The target is YdgT, a small bacterial transcription modulator. The binder, an antibody Fv, sits on a mostly helical site that mixes acidic and hydrophobic side chains and extends to the target's C-terminus. All structures and binding effects described here are computed predictions, not experimental measurements.

Target sequence: MTAQDYLLKFRKVNTSESLEKLFDHLNYSLEDSNEIINMYRAADHRRAELASGGRLFDLGQVPKSVWRYVV

Starting Fv: VH: QVQLVQSGAEVKKPGSSVKVSCKASGYTFIKHGISWVRQAPGQGLEYLGYIIAFYGNKNYNDKFKGRVTITADKSTSTAYMELSSLRSEDTAVYYCARHPRATRTPDFDVWGQGTMVTVSS VL: DVVMTQSPLSLPVTLGQPASISCRSSQSLLNIFGNLYLYWFQQRPGQSPRRLIYKASNRDSGVPDRFSGSGSGTDFTLKISRVEAEDVGVYYCMQSLRLPVTFGQGTKLEIK

Modelled complex:
């Protein structure tokens, strides 16, 4: 799956709590390095979207100012 | 079971360097970060920096002014910390500690056994 | 850097009695999602540190329920409801909301 595919999965949930539960589930189950890369990029992107009040951004288009809230 | 095993104790002269290894087992190495923390005799804990093995992302405590280099070898599931220009004040036990996740906010759910580094003339 | 201040630094306690350790941060440890980035570690004599509490109030796996963490923004407490002989050691609070990670000075718990 691509980073976009994982992002669509993460966008089905709308709270930090549900996002992190889904992340933990995927992180436990994934073994392939390319899948892990794609999933991690999507998770960070979705964390940034939730930090901006749920505003959606295309991959790679999250404003730099938003990233300071992604911990 | 998750385990971090560190290299053995070292005795060094001032001005030299030391490189401590931290071998991970029992988990998928690239899914976690590794931090380094030291403890001088009778003193508290001091953060040195971290690496996220998968991305190679690093953070260093600016207190050490570029004397610390942290690396990882994915093929051996091993992290390394090198401290250069050693001083007597660098005498401490050096710990590696695992992050529960590969994220920017460190936390330390598993610790290595520690490596004593003694710097004396 | 975020300064972490523990009190007391030395804590002699009678077996079976409660103990309380305070930790204060120079900045709020609350993120925008309501999570507290405050952690408690125990270091028994001659051992590596062990995580007890994560995110201010969550006990780690295998930590007895006599340990509890609480607090808000800048003020945090670790409580031991009934001190046992195995609880001897040094306790550290830590924050990781702001890099560099910083620790409190440590609280040495001893049996009277």
């Amino acid at each position: 799956m691509t980073a976009q595919d994982y992002l669509l999965k993460f966008r089905k949930v709308n709270t930090s709590e549900s996002l992190e539960k889904l992340f933990d589930h995927l992180n436990y189950s994934l073994e392939d390095s390319n899948e892990i890369i794609n999933m991690y990029r999507a998770a960070d992107h979705r964390r940034a979207e939730l930090a901006s009040g749920g505003r959606l951004f295309d991959l790679g288009q999250v404003p730099k100012s938003v990233w300071r809230y992604v911990v | 079971q998750v385990q971090l095993v560190q290299s053995g104790a070292e005795v060094k002269k001032p001005g030299s360097s030391v490189k401590v290894s931290c071998k991970a087992s029992g988990y998928t190495f690239i899914k976690h970060g590794i931090s380094w923390v030291r403890q001088a005799p009778g003193q508290g804990l001091e953060y040195l920096g971290y690496i996220i093995a998968f991305y190679g992302n690093k953070n260093y405590n600016d207190k050490f002014k570029g004397r610390v280099t942290i690396t990882a070898d994915k093929s051996t599931s091993t992290a390394y910390m090198e401290l250069s220009s050693l001083r007597s004040e660098d005498t401490a036990v050096y710990y590696c500690a695992r992050h529960p996740r590969a994220t920017r906010t460190p936390d330390f759910d598993v610790w290595g056994q520690g490596t004593m580094v003694t710097v004396s003339s | 850097d975020v300064v972490m201040t523990q009190s007391p630094l030395s804590l002699p306690v009678t077996l079976g009695q409660p103990a309380s350790i305070s930790c204060r941060s120079s900045q709020s440890l609350l993120n925008i999602f309501g999570n507290l980035y405050l952690y408690w570690f125990q270091q028994r004599p001659g051992q590596s540190p062990r995580r007890l509490i994560y995110k201010a109030s969550n006990r780690d796996s295998g930590v007895p329920d006599r340990f509890s963490g609480s607090g808000s923004g800048t003020d945090f407490t670790l409580k031991i409801s009934r001190v046992e002989a195995e609880d001897v050691g040094v306790y550290y609070c830590m924050q990781s909301l702001r890099l560099p990670v910083t620790f409190g000075q440590g609280t040495k718990l001893e049996i009277k």

Binder residues carry H: (heavy chain) or L: (light chain), and target residues have no prefix. Numbering is sequential along each chain and follows no antibody scheme.

In the starting model, H:K31 hydrogen bonds to the backbone of N27 and L30, while H:R101 forms salt bridges with E20 and D24. H:F54 lies against I37, and H:Y55 and H:A102 against Y40. L:F33 covers S16, L50 and A51, L:I32 also meets A51, and H:T105 and L:Y37 contact the terminal V71.

## Variant 1

H:T28H, H:F54Y and H:R101L alter each heavy-chain CDR, and the modelled interface deteriorates sharply. No reliable pose emerges, so only the old contacts offer clues. Leucine cannot replace the salt bridges of H:R101 with E20 and D24, a plausible cost. The added hydroxyl near I37 could also matter, while H:T28 only grazes E31 to begin with.

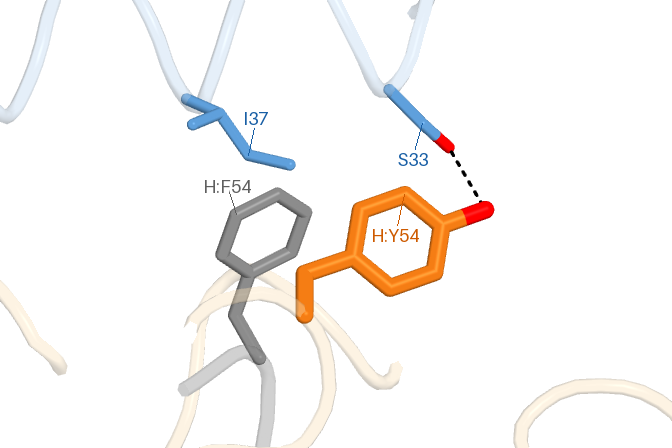
H:F54Y beside S33 and I37, with the old side chain gray, the new one orange and target residues blue. Each close-up shows one of several predicted models, with close polar atoms joined by dashes; only those that persist from model to model count as bonds in the text.

## Variant 2

With H:F54R and H:Y55F in CDR-H2 and L:F33P in CDR-L1, the modelled interface is far worse than the start. The binder cannot be placed with confidence. A charge beside hydrophobic I37 and the loss of the ring covering L50 and A51 are both suspects, though the missing H:Y55 hydroxyl cannot be cleared.

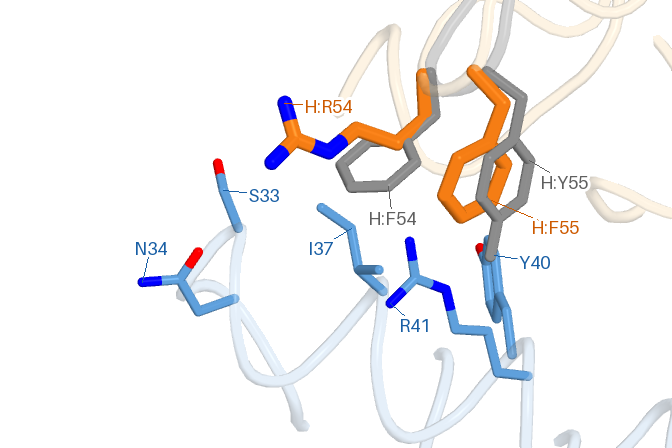
H:F54R and H:Y55F with S33, N34, I37, Y40 and R41.

## Variant 3

Combining H:K31D, H:R101S and L:I32P makes the modelled interface deteriorate severely. The new pose is too uncertain to read. Aspartate cannot donate hydrogen bonds to the backbone as lysine can, serine offers E20 and D24 no countercharge, and proline may distort CDR-L1 beside A51.

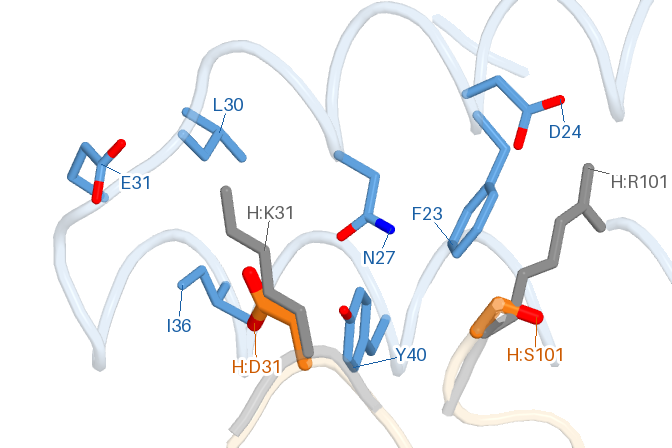
H:K31D and H:R101S laid onto the earlier design's pose, near D24, N27, L30 and I36.

## Variant 4

H:K31H, H:R101K and L:F33I bring a large deterioration in the modelled interface. Again there is no trustworthy pose, so keeping a positive charge at H:101 is not enough in this combination. Histidine may not reach the backbone of N27 and L30, lysine lacks arginine's broad hydrogen-bonding head, and isoleucine offers L50 no flat ring.

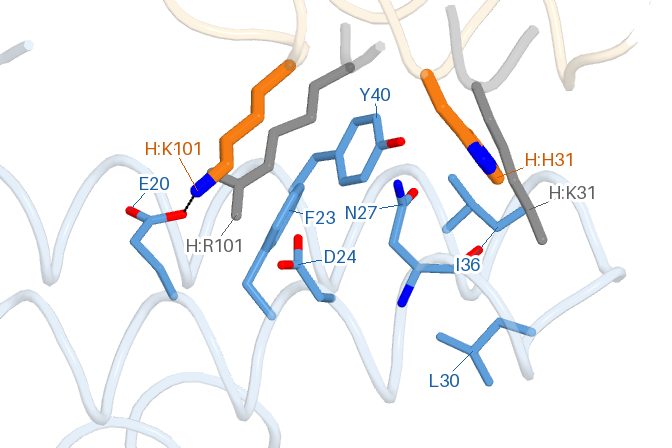
H:K31H and H:R101K with E20, D24, N27 and L30.

## Variant 5

H:I52R and H:F54V in CDR-H2 come with H:F108L in CDR-H3, and the modelled interface improves. H:I52 has no stable contact, whereas arginine there forms a salt bridge with D44. Valine at H:54 nestles against I36, I37 and Y40, where phenylalanine packs only against I37, and H:Y55 gains contact with R41.

A new charge pair and a closer hydrophobic fit probably both help, but their shares cannot be separated. Neither residue at H:108 steadily touches the target. All three mutations carry forward as the best design so far.

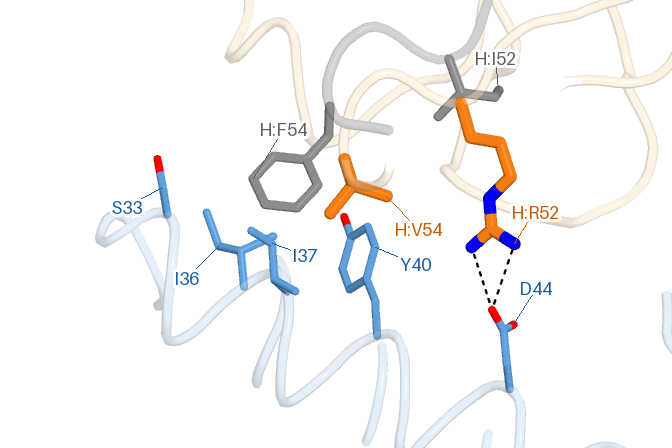
H:F54V and H:I52R with I36, I37, Y40 and D44.

## Variant 6

Adding H:R104S in CDR-H3 and L:Y37R in CDR-L1 causes the modelled interface to deteriorate. The L:Y37 ring rests against V71, but arginine only brushes it, probably a poor trade beside a nonpolar side chain. H:R104 has no steady contact at this stage, and serine merely skims V70 and V71. Neither mutation is kept.

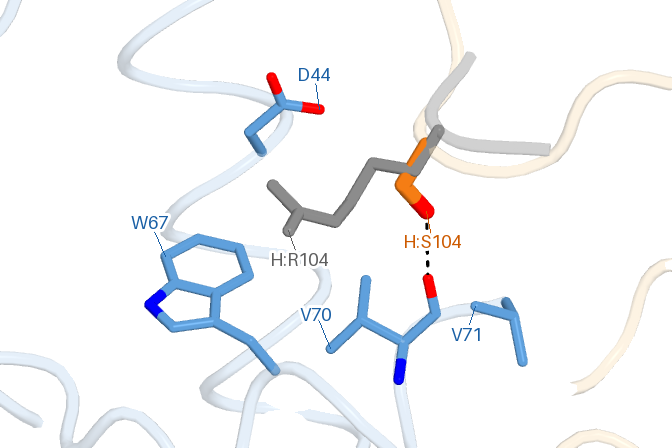
H:R104S with D44, W67, V70 and V71.

## Variant 7

H:P100A and H:T105S in CDR-H3, together with L:D60A in CDR-L2, improve the modelled interface. Serine preserves threonine's contact with V71, and the other two positions have no stable target contact before or after. Elsewhere, H:K31 now leans on Y40.

Removing proline might let the loop settle differently, but the contacts do not clearly explain the gain. This becomes the best design so far.

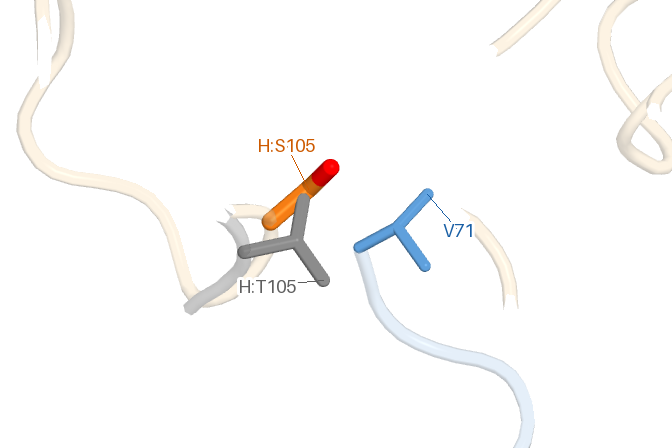
H:T105S beside V71.

## Variant 8

With H:G56D in CDR-H2 and L:N35K in CDR-L1, the modelled interface improves. Neither position holds a steady contact in either form. H:V54 firms up its contact with I36, while backbone-mediated hydrogen bonds present in the preceding model disappear, those linking H:K31 to Y40 and H:Y55 to Y40 and R41.

These shifts do not account for the result, which may reflect loop shape or longer-range electrostatics. Both mutations join the best design so far.

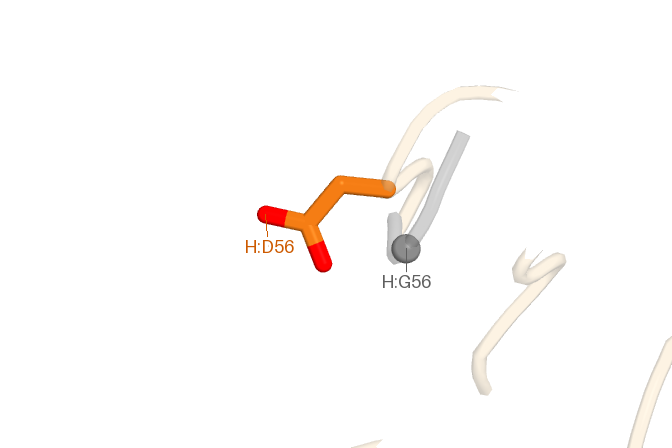
H:G56D, with no target residue close enough to be drawn.

## Variant 9

H:Y55D and H:A102L are next, and the modelled interface deteriorates. In the best design so far, H:Y55 lies against Y40 and R41 and hydrogen bonds to D44. Aspartate gives that up and puts a negative charge near D44, which likely repels it. In CDR-H3, leucine keeps alanine's Y40 contact and backbone hydrogen bond to R47, but loses F23 despite being larger. Both mutations are dropped.

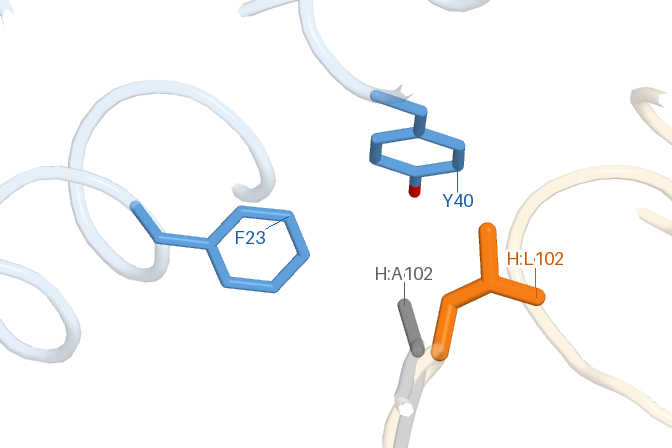
H:A102L with F23 and Y40.

## Variant 10

Pairing H:V54L with H:Y55D leaves the modelled interface much worse. Leucine meets I36, I37 and Y40 just as valine does, but aspartate now has no stable partner. H:A102 also loses F23 and its hydrogen bond to R47. Both variants carrying H:Y55D fare poorly, suggesting that the tyrosine matters, although neither isolates it.

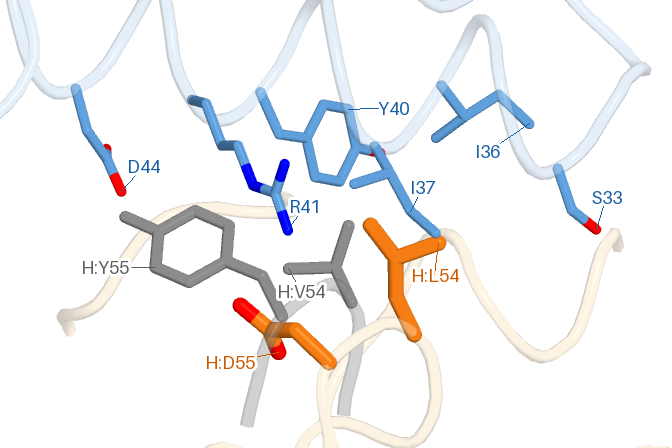
H:V54L and H:Y55D with I36, I37, Y40, R41 and D44.

## Variant 11

L:F33Q and L:Y37V replace two CDR-L1 aromatics, and the modelled interface deteriorates. Glutamine still reaches S16 but loses L50, and valine makes no lasting contact with V71. The rings seem to supply both reach and nonpolar surface, and they stay in the design.

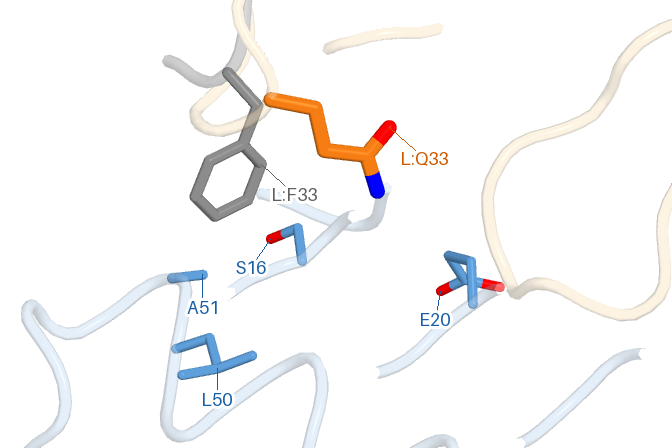
L:F33Q with S16, E20, L50 and A51.

## Variant 12

The reversion H:R52I, made with H:A102P and L:L97V, produces a steep deterioration in the modelled interface. The D44 salt bridge disappears. Proline still contacts F23 and Y40, but the backbone hydrogen bond to R47 is gone, and H:K31 loses Y40. In CDR-L3, L:97 only grazes V71 either way, so the heavy-chain changes are the likelier causes.

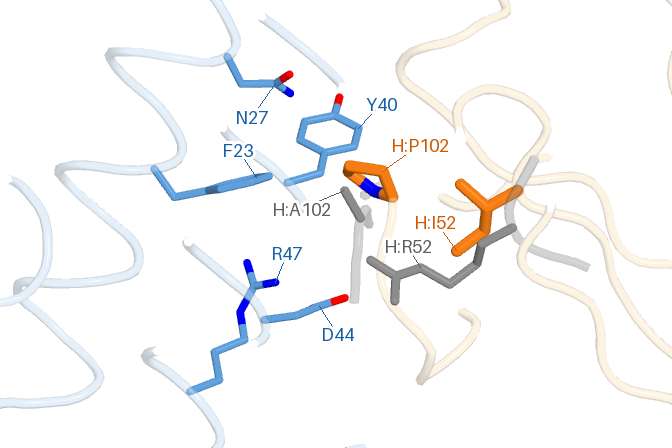
H:A102P and H:R52I with F23, Y40, D44 and R47.

## Variant 13

Under H:R52W and L:R98E, the modelled interface deteriorates greatly. Tryptophan hardly touches D44 and cannot pair with its charge, and H:Y55 loses its own hydrogen bond to that aspartate. In CDR-L3, glutamate trades arginine's packing against Y69 for a glancing contact with R68. Together with variant 12, this suggests that hydrophobic bulk is no substitute for charge at H:52.

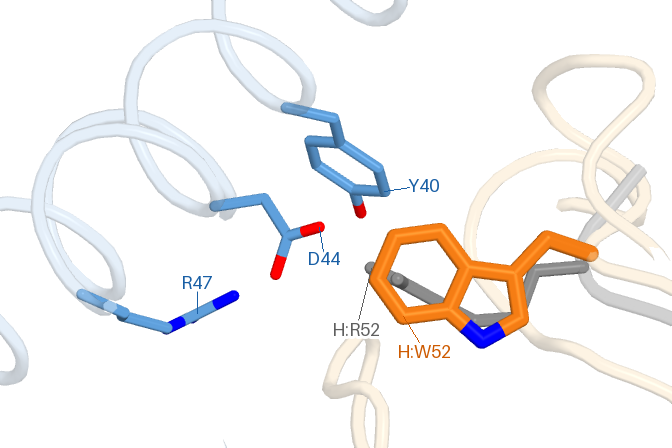
H:R52W with Y40, D44 and R47.

## Variant 14

H:V54I, H:R104K and L:F33Y are chemically conservative, and the modelled interface deteriorates sharply. Isoleucine retains valine's partners. H:R104 by now lies against W67 and V70, which lysine only brushes, perhaps because it lacks the flat guanidinium group. Tyrosine at L:33 keeps S16 and hydrogen bonds to the A51 backbone, but loses L50.

The hydrogen bonds lost in variant 8 also return, so extra hydrogen bonds alone do not ensure a better prediction.

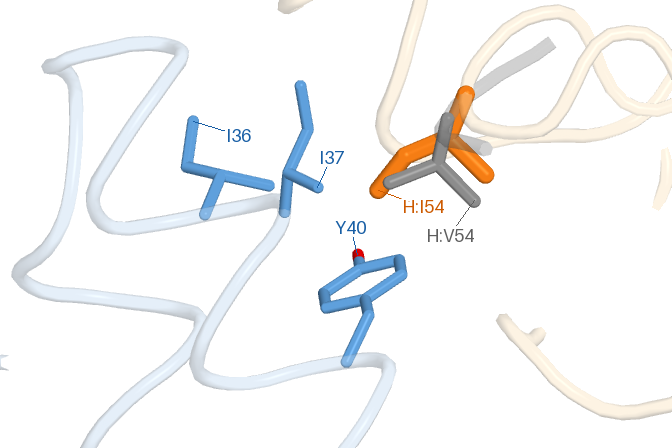
H:V54I with I36, I37 and Y40.

## Variant 15

H:R104Q, L:L97T and L:R98Q put neutral polar residues into the two CDR3 loops, and the modelled interface worsens. H:Q104 leaves W67 and V70 for faint contacts with E20 and R47, L:Q98 loses Y69, and L:T97 no longer grazes V71.

H:K31 exchanges its packing against N27 and Y40 for a salt bridge with E31, and H:T103 picks up D44 and R47. These gains apparently fail to offset the losses, many of them around the C-terminus.

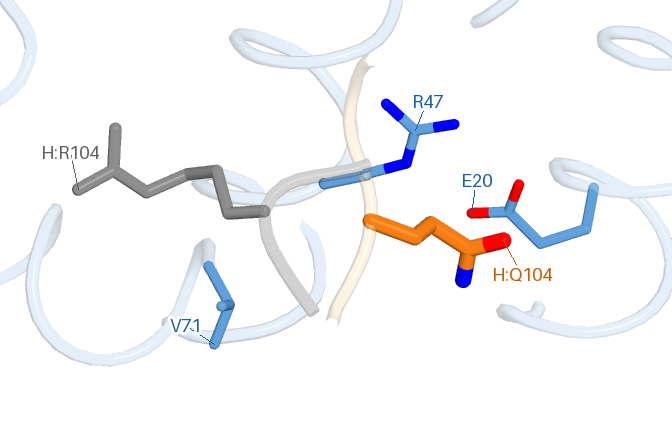
H:R104Q with E20, R47 and V71, the old binder laid onto the new pose.

## Variant 16

H:R101L plus L:Y37H gives a large deterioration in the modelled interface. Histidine maintains the V71 contact, whereas leucine loses the salt bridges with E20 and D24 and finds no new partner. Neighbouring H:A102 also loses its hydrogen bond to R47. New contacts from H:K31 to Y40 and L:L97 to V71 do not compensate, and the missing arginine is the likelier cause.

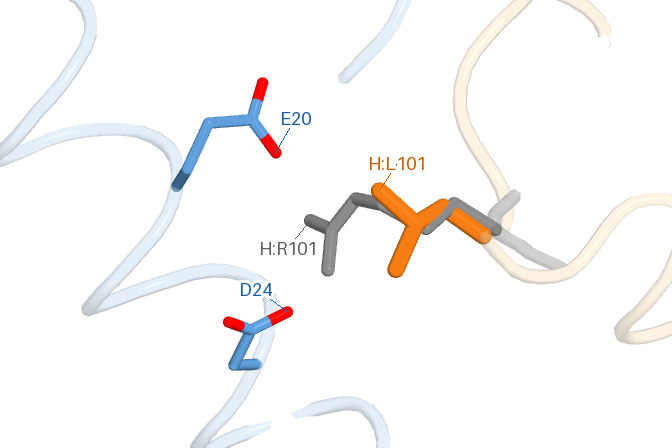
H:R101L with E20 and D24.

## Variant 17

When H:R101A and H:R104N are introduced in CDR-H3, the modelled interface deteriorates severely. Alanine cannot engage E20 or D24, and asparagine loses W67 and scarcely reaches V70. As in variant 16, H:K31 gains a backbone hydrogen bond to Y40 while H:A102 loses its bond to R47, hinting that the H:101 salt bridges help position the loop.

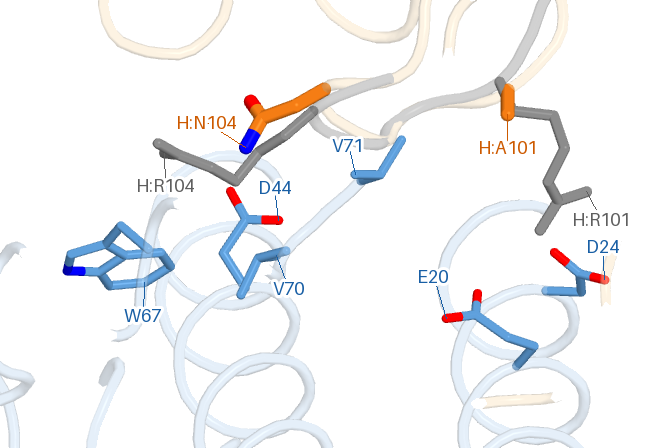
H:R104N and H:R101A with E20, D24, W67 and V70.

## Variant 18

With H:K31G, H:R104Y and L:Y37H, the modelled interface is far worse. No dependable pose is available to explain why. Glycine removes the side chain that reaches N27, L30, I36 and Y40, a plausible major loss, but the other mutations may also disturb packing against W67, V70 and V71.

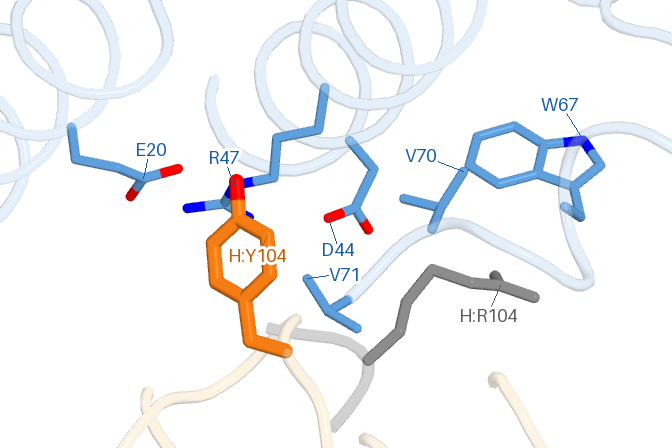
H:R104Y laid onto the earlier design's pose, near R47, W67, V70 and V71.

## The resulting design

The best design overall is variant 8, whose modelled interface is confidently predicted and greatly improved over the start. It carries H:I52R, H:F54V, H:G56D, H:P100A, H:T105S, H:F108L, L:N35K and L:D60A.

Final Fv: VH: QVQLVQSGAEVKKPGSSVKVSCKASGYTFIKHGISWVRQAPGQGLEYLGYIRAVYDNKNYNDKFKGRVTITADKSTSTAYMELSSLRSEDTAVYYCARHARATRSPDLDVWGQGTMVTVSS VL: DVVMTQSPLSLPVTLGQPASISCRSSQSLLNIFGKLYLYWFQQRPGQSPRRLIYKASNRASGVPDRFSGSGSGTDFTLKISRVEAEDVGVYYCMQSLRLPVTFGQGTKLEIK

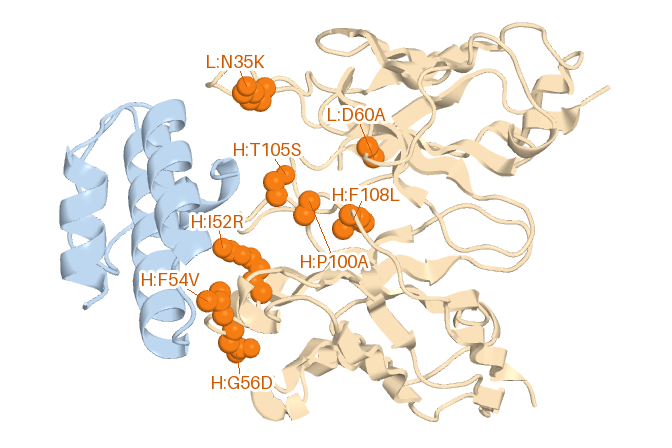
The whole final complex, with the target pale blue, the binder pale orange and side chains that differ from the start as orange spheres.

## What the target wants

Every variant changes several residues, so preferences at single positions are inferences. The predictions favor arginines facing the target's acidic residues: H:R101 at E20 and D24, and H:R52 at D44, even though both sit near the positive R47.

Around I36, I37 and Y40, they favor a compact valine at H:54, flanked by H:Y55, which packs against Y40 and R41 and hydrogen bonds to D44. A long donor, H:K31, suits the backbone of N27 and L30, and a small H:A102 fits against F23 and Y40 while its backbone bonds to R47. The remaining surface is best covered by aromatics, L:F33 on L50 and L:Y37 on V71, and by arginines used for packing, H:R104 on W67 and V70 and L:R98 on Y69.

The predictions disfavor combinations that remove the salt-bridging arginines, put an acid at H:55 near D44, replace H:K31, or give up packing on L50 and the C-terminal residues, even through conservative mutations.